The target is the flagellar protein FliJ from Gammaproteobacteria.

Target sequence: MSPFITDIFAAQQACLDAMRSGDVERTHTAWQRYDERIRRMPLADLLPADLRRVLVGHRALEEAASAARDKLAEQRQTMTRQQDADRAYRSSQAGTVQR

Starting nanobody binder, numbered sequentially along the chain: QVQLVESGGGLVQAGDSLRLSCAASGRTFSDYTYGWFRQALGKEREFVAVIFYFMRGGYYTDSVKGRFTISRDNAKNTVYLQMNSLKPEDTAVYYCARLQGVAIIEVEDASAADYWGQGTQVTVSS

Predicted structure:
């Protein structure tokens, strides 16, 4: 396996680790570095098996990113429901207190 | 739903060049991987080239390396195949295909495509 392919796999793993950590800045940095490397991948001499491995890894990154986005959307929806309930409760309590 | 419309085929002589175009309809063109396949008379459809949405270069079958170039223009929703130094062995119907995102594990497998163009005939006379 060429050093370039090893570097790609390492960059893919770094993206996965960063996403799992929940660190937004680390995740952005890892994706930026991965994008720079994968964009310039030397395809001319790449064995089909190595291309397959790279594609599997890229798919894993996209699936993980999709799952992270879905989890954040769920968290925002929960917070919005909480905020609406809190506003309704405070409005009810404010009316009671005014009395 | 996506439609792929190919153009640029024709009859040429060995050594000539042709450029095939594949115009894709619909949204999200830039999110997908596209490929070219070809089918010669009496043969199975074979992989020619692929261009991934997340890489700069194309990946090619051995018989066309150095002669063919796949490219894309995301502003025009169009994929191209520049074919130089054409040989009689390149005679085939050429098909454009959209491959389902990055989920495609076997890019050389025609079953990985979710949409196909109608095909355009390229005939190279000796």
């Amino acid at each position: 396996m060429s050093p370039f392919i090893t570097d790609i796999f390492a960059a893919q793993q770094a993206c996965l680790d960063a996403m799992r950590s929940g660190d937004v800045e680390r995740t952005h940095t890892a994706w930026q570095r991965y994008d720079e490397r994968i964009r310039r991948m030397p395809l001319a001499d790449l064995l089909p098996a190595d291309l397959r491995r790279v594609l599997v890894g890229h798919r894993a990154l996209e699936e993980a990113a999709s799952a992270a986005r879905d989890k954040l959307a769920e968290q925002r929806q929960t917070m919005t429901r909480q905020q609406d309930a809190d506003r309704a409760y405070r409005s009810s309590q404010a009316g009671t207190v005014q009395r | 739903q996506v439609q792929l419309v190919e153009s640029g085929g024709g009859l040429v002589q060995a050594g000539d060049s042709l450029r095939l175009s594949c115009a894709a309809s619909g949204r999200t063109f830039s999110d997908y991987t596209y490929g070219w396949f070809r089918q010669a008379l009496g043969k199975e459809r074979e992989f020619v080239a692929v261009i991934f949405y997340f890489m700069r270069g194309g990946y090619y079958t051995d018989s066309v390396k150095g002669r063919f170039t796949i490219s894309r223009d995301n502003a025009k929703n169009t994929v191209y195949l520049q074919m130089n130094s054409l040989k009689p062995e390149d005679t085939a119907v050429y098909y454009c295909a959209r491959l389902q995102g990055v989920a495609i594990i076997e890019v050389e497998d025609a079953s990985a495509a979710d949409y196909w163009g109608q095909g355009t005939q390229v005939t190279v006379s000796s």

All structures and binding effects here are model predictions, so experiments could show something different.

Q: Can I change the binder's Phe54 to Tyr without losing predicted binding?

A: No, binding likely drops sharply. Phe54, in the CDR2 loop, rests against the target's Ile38 and His58, and with Tyr the model finds no reliable pose. The added hydroxyl may fit poorly in a snug, largely nonpolar site.

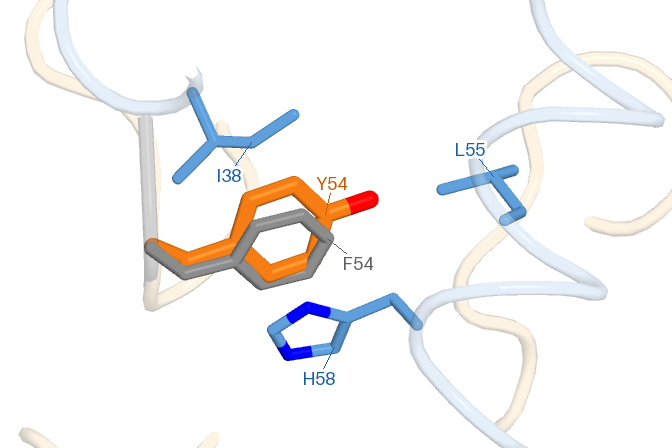
Phe54 to Tyr overlaid on the earlier pose near target Ile38, Leu55 and His58, with the old side chain gray, the new one orange and target residues blue. Each close-up shows one of several predicted models, with close polar atoms joined by dashes; the text goes by what most predictions agree on, which may be fewer bonds.

Q: Is Gly58 to Asp, also in CDR2, harmful or helpful?

A: Very harmful, the model predicts. Gly58 only grazes the target's Leu43, and the Asp design cannot be placed with confidence. There may be little room for a side chain here, especially a charged one beside a leucine.

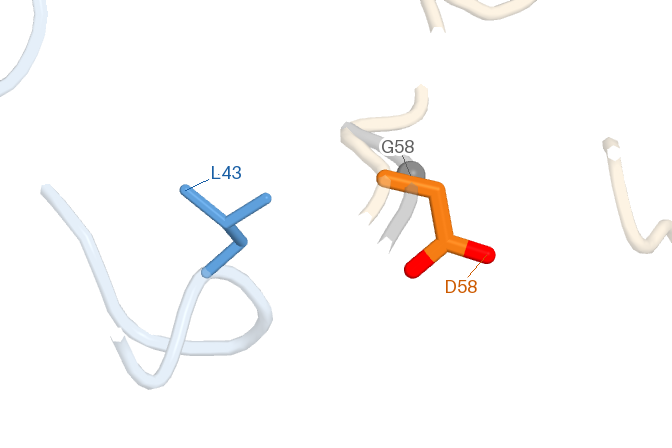
Gly58 to Asp overlaid on the earlier pose near target Leu43.

Q: Does the Arg56 to Glu design bind less well than the best design so far?

A: No, it is predicted to bind better, and the change is kept. Both residues lie against the target's Arg39 and form a backbone-to-backbone hydrogen bond with it, though binder Met55 now loses target Met41. No salt bridge appears, but replacing a positive charge with a negative one near target Arg39 and Arg40 plausibly eases repulsion.

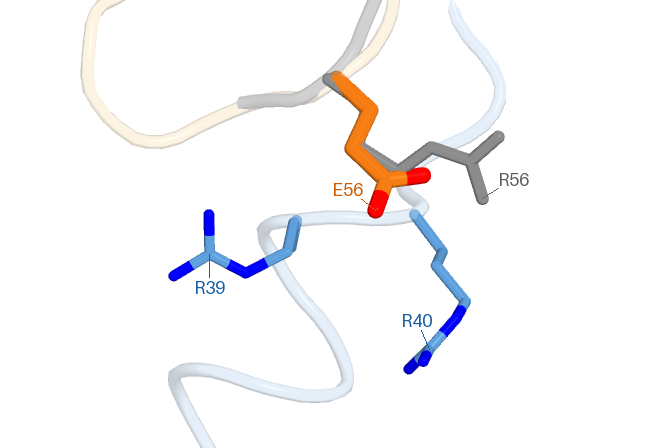
Arg56 to Glu beside target Arg39 and Arg40.

Q: Could you tell me whether Gly57 to Asn loses or gains affinity?

A: Neither, by prediction, so Gly57 stays. Glycine just brushes target Arg39 and Leu43, whereas Asn hydrogen-bonds to the backbone of target Met41 and sits against Leu43. In the CDR3 loop, Ile104 gains target Leu55 while Val102 loses target Glu62. A new hydrogen bond need not add affinity, since it often replaces one to water.

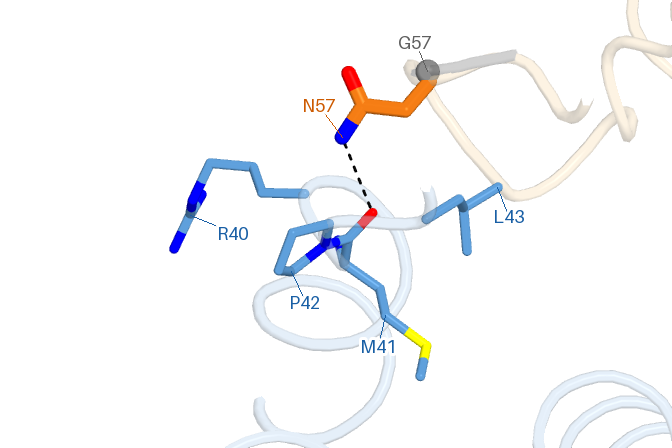
Gly57 to Asn beside target Arg40, Met41, Pro42 and Leu43.

Q: Is Ile104 to Leu an upgrade over the best design so far?

A: No, it is a predicted sideways move and is not kept. Ile104 hardly reaches target Leu55, while Leu settles against both Leu51 and Leu55. Binder Val102 also gains Leu55 but loses Glu62, and binder Phe52 loses Leu51, so contact seems to be redistributed more than added.

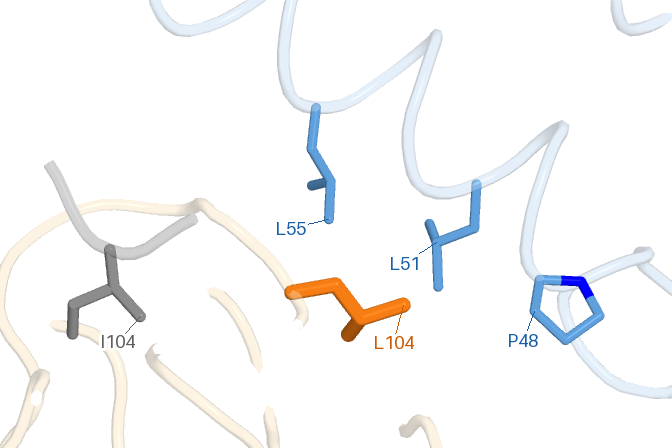
Ile104 to Leu near target Pro48, Leu51 and Leu55, with the old binder overlaid on the new pose.

Q: Is the design with Tyr59 to Phe and Ile105 to Tyr a stronger binder?

A: No, it is predicted to be far weaker. Tyr59 in CDR2 leans on target Leu51 and Ile105 in CDR3 on target Val56, and the new design has no dependable pose. The lost hydroxyl at 59 or the bulky ring at 105 could be responsible.

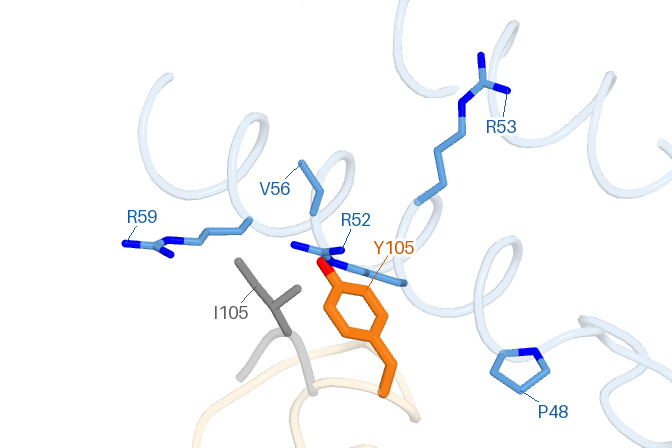
Ile105 to Tyr overlaid on the earlier pose near target Arg52, Val56 and Arg59.

Q: Can I order Gly58 to Tyr with Ala103 to Gly and expect binding to hold?

A: No, binding likely falls steeply. Gly58 makes only glancing contact with target Leu43, as Ala103 does with target Arg59, yet the model can no longer place the binder reliably. Tyr may crowd position 58, or glycine may loosen CDR3; this design cannot separate the two.

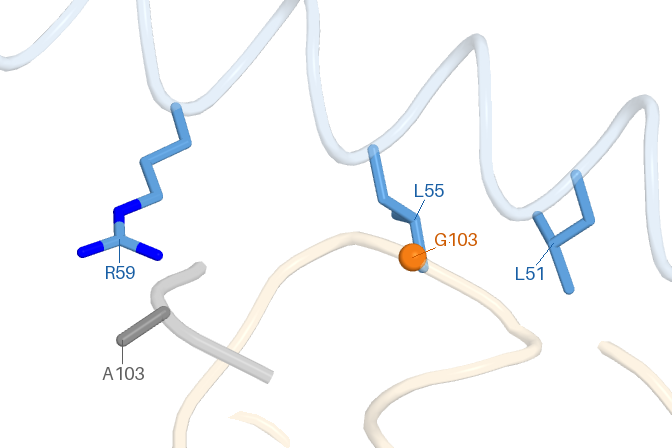
Ala103 to Gly overlaid on the earlier pose near target Leu51, Leu55 and Arg59.

Q: Is Ile105 to Val with Ala113 to Tyr harmful or helpful?

A: Helpful, according to the model, and both changes are carried forward. Ile105 rests on target Val56, while the smaller Val also meets Leu55, which binder Phe54 lets go. Position 113 in CDR3 has no lasting target contact either way. Val may seat better against the helix, or Tyr may support the loop, so neither can take sole credit.

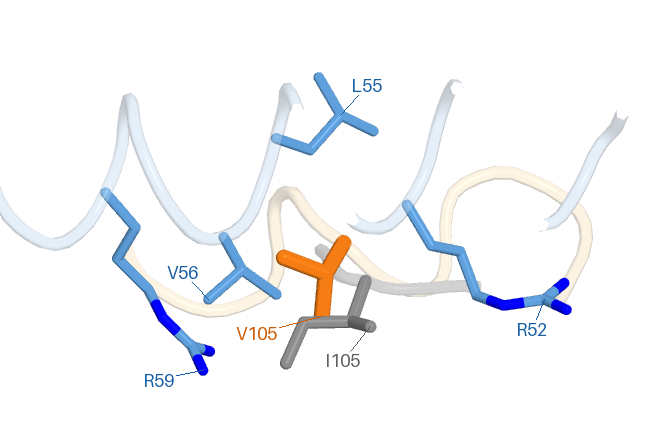
Ile105 to Val beside target Arg52, Leu55, Val56 and Arg59.

Q: Does the Phe54 to Leu design bind less well than the best design so far?

A: Yes, much less well in the prediction. Phe54 sits against target Ile38 and His58, and Leu leaves no convincing pose. Since Tyr also fares badly, the site seems to need the shape of a plain aromatic ring, beyond hydrophobicity alone.

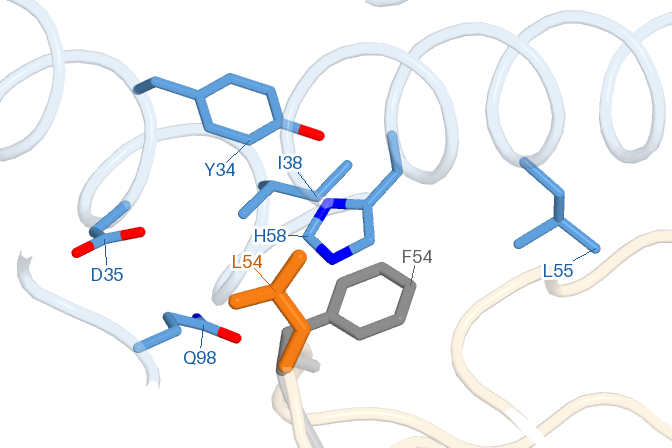
Phe54 to Leu overlaid on the earlier pose near target Ile38, Leu55 and His58.

Q: Do Phe52 to Trp and Glu56 to Gln together lose or gain affinity?

A: They lose a great deal of predicted affinity. Phe52 in CDR2 covers target Leu51 and Leu55, and Glu56 pairs with the backbone of target Arg39, but the changed binder finds no trustworthy position. Trp may be too large, and Gln gives up a charge that seems to suit nearby arginines. Either could matter.

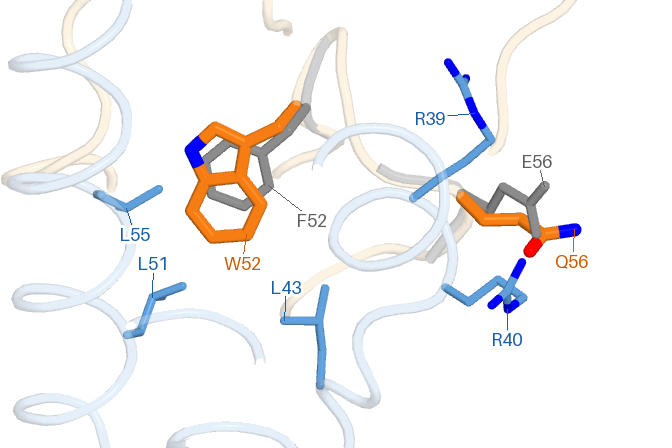
Phe52 to Trp and Glu56 to Gln overlaid on the earlier pose near target Arg39, Arg40, Leu51 and Leu55.

Q: Is Tyr59 to Lys with Val107 to Leu an upgrade?

A: No, it is a large predicted downgrade. Tyr59 contacts target Leu51, Val107 in CDR3 skims target Leu55, and with both changed the pose becomes uncertain. A charged Lys among leucines is a plausible cause, though Leu107 cannot be cleared.

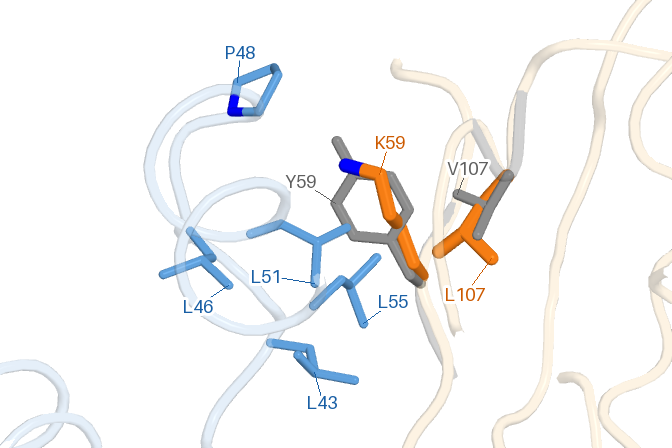
Tyr59 to Lys and Val107 to Leu overlaid on the earlier pose near target Leu43, Leu46, Leu51 and Leu55.

Q: Is the Glu108 to Asp design a stronger binder?

A: No, it is expected to bind about as well, and Glu108 stays. Neither residue makes a persistent target contact from this CDR3 position, so shortening the side chain while keeping its charge probably matters little.

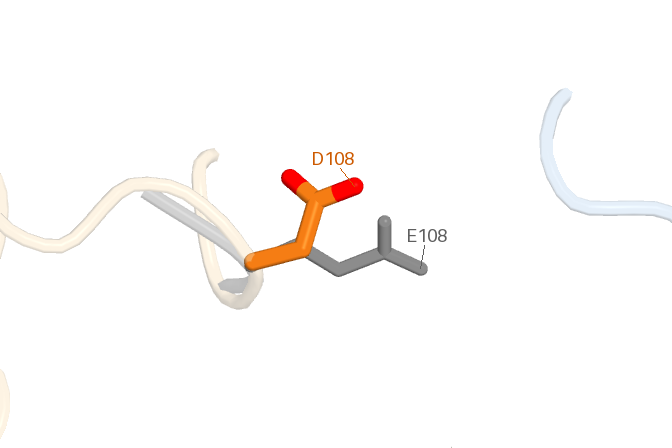
Glu108 to Asp, with no target residue close enough to draw.

Q: Can I order Phe52 to Tyr without worrying about losing binding?

A: No, a severe drop is predicted. Phe52 lies on target Leu51 and Leu55, but the Tyr design adopts a different pose, with the new residue against target Val24 and hydrogen-bonded to His28. The hydroxyl probably suits the leucine patch poorly, and the new contacts do not compensate.

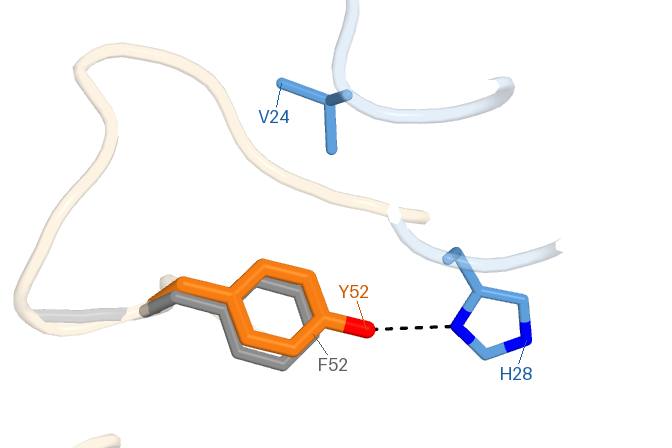
Phe52 to Tyr near target Val24 and His28, with the old binder overlaid on the new pose.

Q: Is Gly58 to Ala harmful or helpful?

A: Harmful in the model, though less so than the other designs altering this position. Like Gly, Ala only grazes target Leu43, while binder Phe52 gains Leu43 and Val105 gains target Arg52. These contacts do not explain the loss. The loop may need a backbone shape that glycine adopts most easily, which would fit the Asp and Tyr results too.

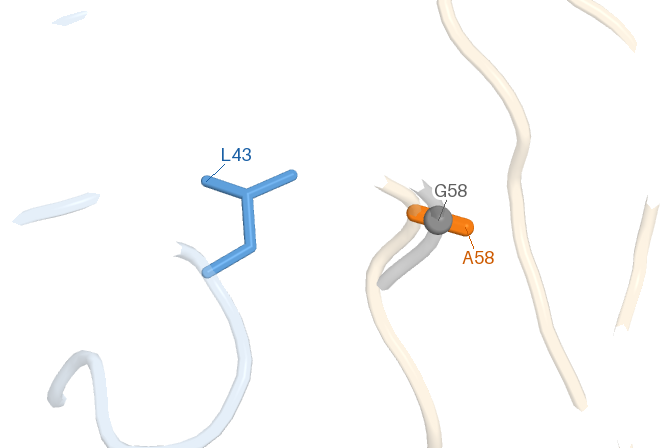
Gly58 to Ala beside target Leu43.

Q: Does the design with Asp31 to Ser and Ile104 to Leu bind less well?

A: No, it should bind about as well, and neither change is kept. Position 31 in CDR1 has no stable target contact before or after. Position 104 goes from none to a light touch on target Arg59, and binder Val105 picks up target Arg52. Again, Leu seems to offer no advantage over Ile.

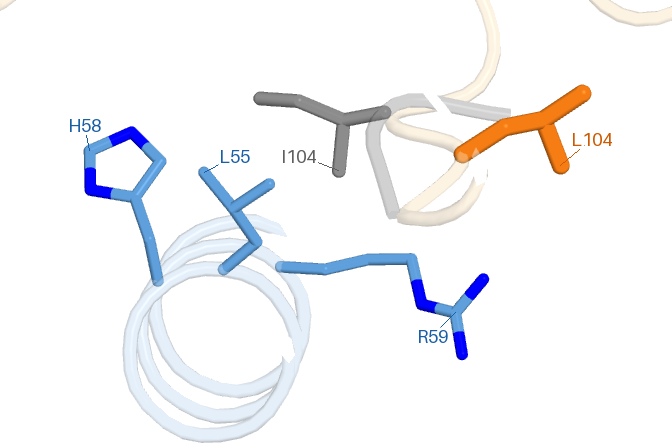
Ile104 to Leu near target Leu55, His58 and Arg59.

Q: Would Val102 to Trp with Val105 to Leu lose or gain affinity?

A: Neither is predicted, so both valines remain. Trp102, like Val, scarcely reaches target Arg59, and Leu105 keeps the contacts with target Leu55 and Val56. Binder Phe54 gains Leu55 and Ile104 gains Leu55 and His58, while Phe52 loses Leu51. The extra bulk appears tolerated but unrewarded.

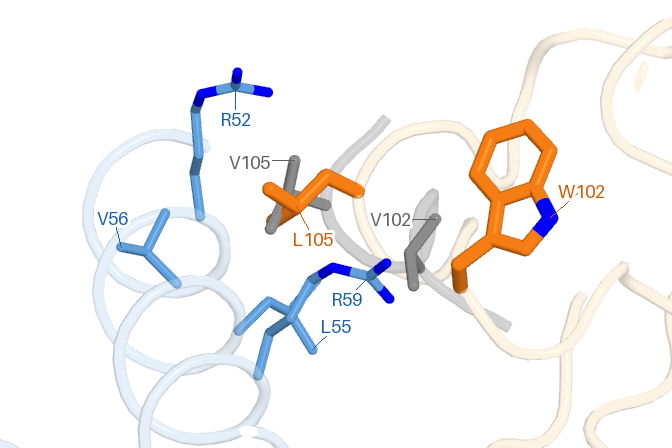
Val102 to Trp and Val105 to Leu near target Arg52, Leu55, Val56 and Arg59.

Q: Is Val102 to Ile an upgrade over the best design so far?

A: No, the model sees a sideways move, and Val102 stays. Val brushes target Arg59, whereas Ile rests against target Glu62. A nonpolar side chain probably gains little from touching this charged stretch of helix.

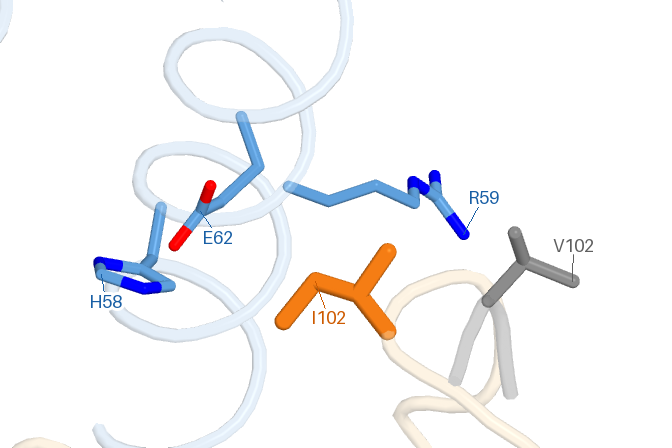
Val102 to Ile near target His58, Arg59 and Glu62.

Q: Is the design with Gly57 to Asn and Val107 to Tyr a stronger binder?

A: Yes, it is predicted to be stronger, and both changes are kept. Asn57 again turns glycine's faint contacts into a hydrogen bond to the target's Met41 backbone and packing against Leu43. Where Val107 only skims target Leu55, Tyr covers Leu51 and Leu55. Binder Tyr59 gains target Leu43 and a hydrogen bond to the Leu46 backbone, Phe54 gains Leu55, and Phe52 loses Leu51. Asn57 alone makes no difference in an earlier design, which points to Tyr107 or the combination, but Tyr107 is never tested alone.

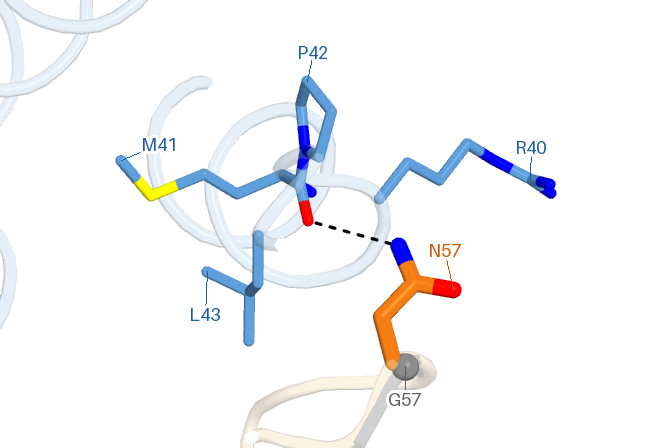
Gly57 to Asn beside target Arg40, Met41, Pro42 and Leu43.

That design is the best overall, with a confidently modelled interface and far better predicted binding than the start. It carries Arg56 to Glu, Gly57 to Asn, Ile105 to Val, Val107 to Tyr and Ala113 to Tyr.

Final sequence: QVQLVESGGGLVQAGDSLRLSCAASGRTFSDYTYGWFRQALGKEREFVAVIFYFMENGYYTDSVKGRFTISRDNAKNTVYLQMNSLKPEDTAVYYCARLQGVAIVEYEDASAYDYWGQGTQVTVSS

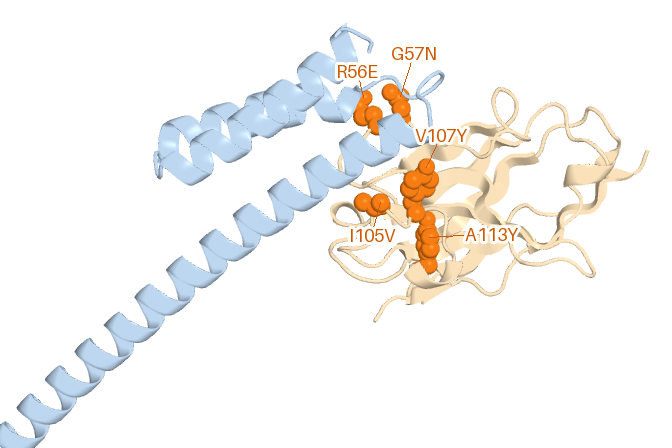
The final complex, with the target pale blue, the binder pale orange and side chains that differ from the start as orange spheres.

Q: What does this target want from a binder?

A: The predictions favor nonpolar and aromatic cover for the target's Ile38, Leu43, Leu51, Leu55 and Val56. In the binder, that means Phe at 52 and 54, Met55, Tyr59, Ile or Leu at 104, an aliphatic residue such as Val at 105, and probably Tyr107.

Polar contacts surround this core. Binder Tyr53 hydrogen-bonds to target His58 and Glu62, and binder Glu106 forms a salt bridge with target Arg59 (Arg52 at the start), though neither position is varied. Binder residues 56, 57 and 59 hydrogen-bond to the target's backbone, with Glu favored over Arg at 56.

The predictions argue against Tyr at 52 or 54, Leu at 54, and replacing Gly58. Replacing Tyr59, or using Trp52, Gln56 or Tyr105, also looks risky, though these appear only in paired changes. The changes tried at binder positions 31, 102 and 108 offer no predicted gain.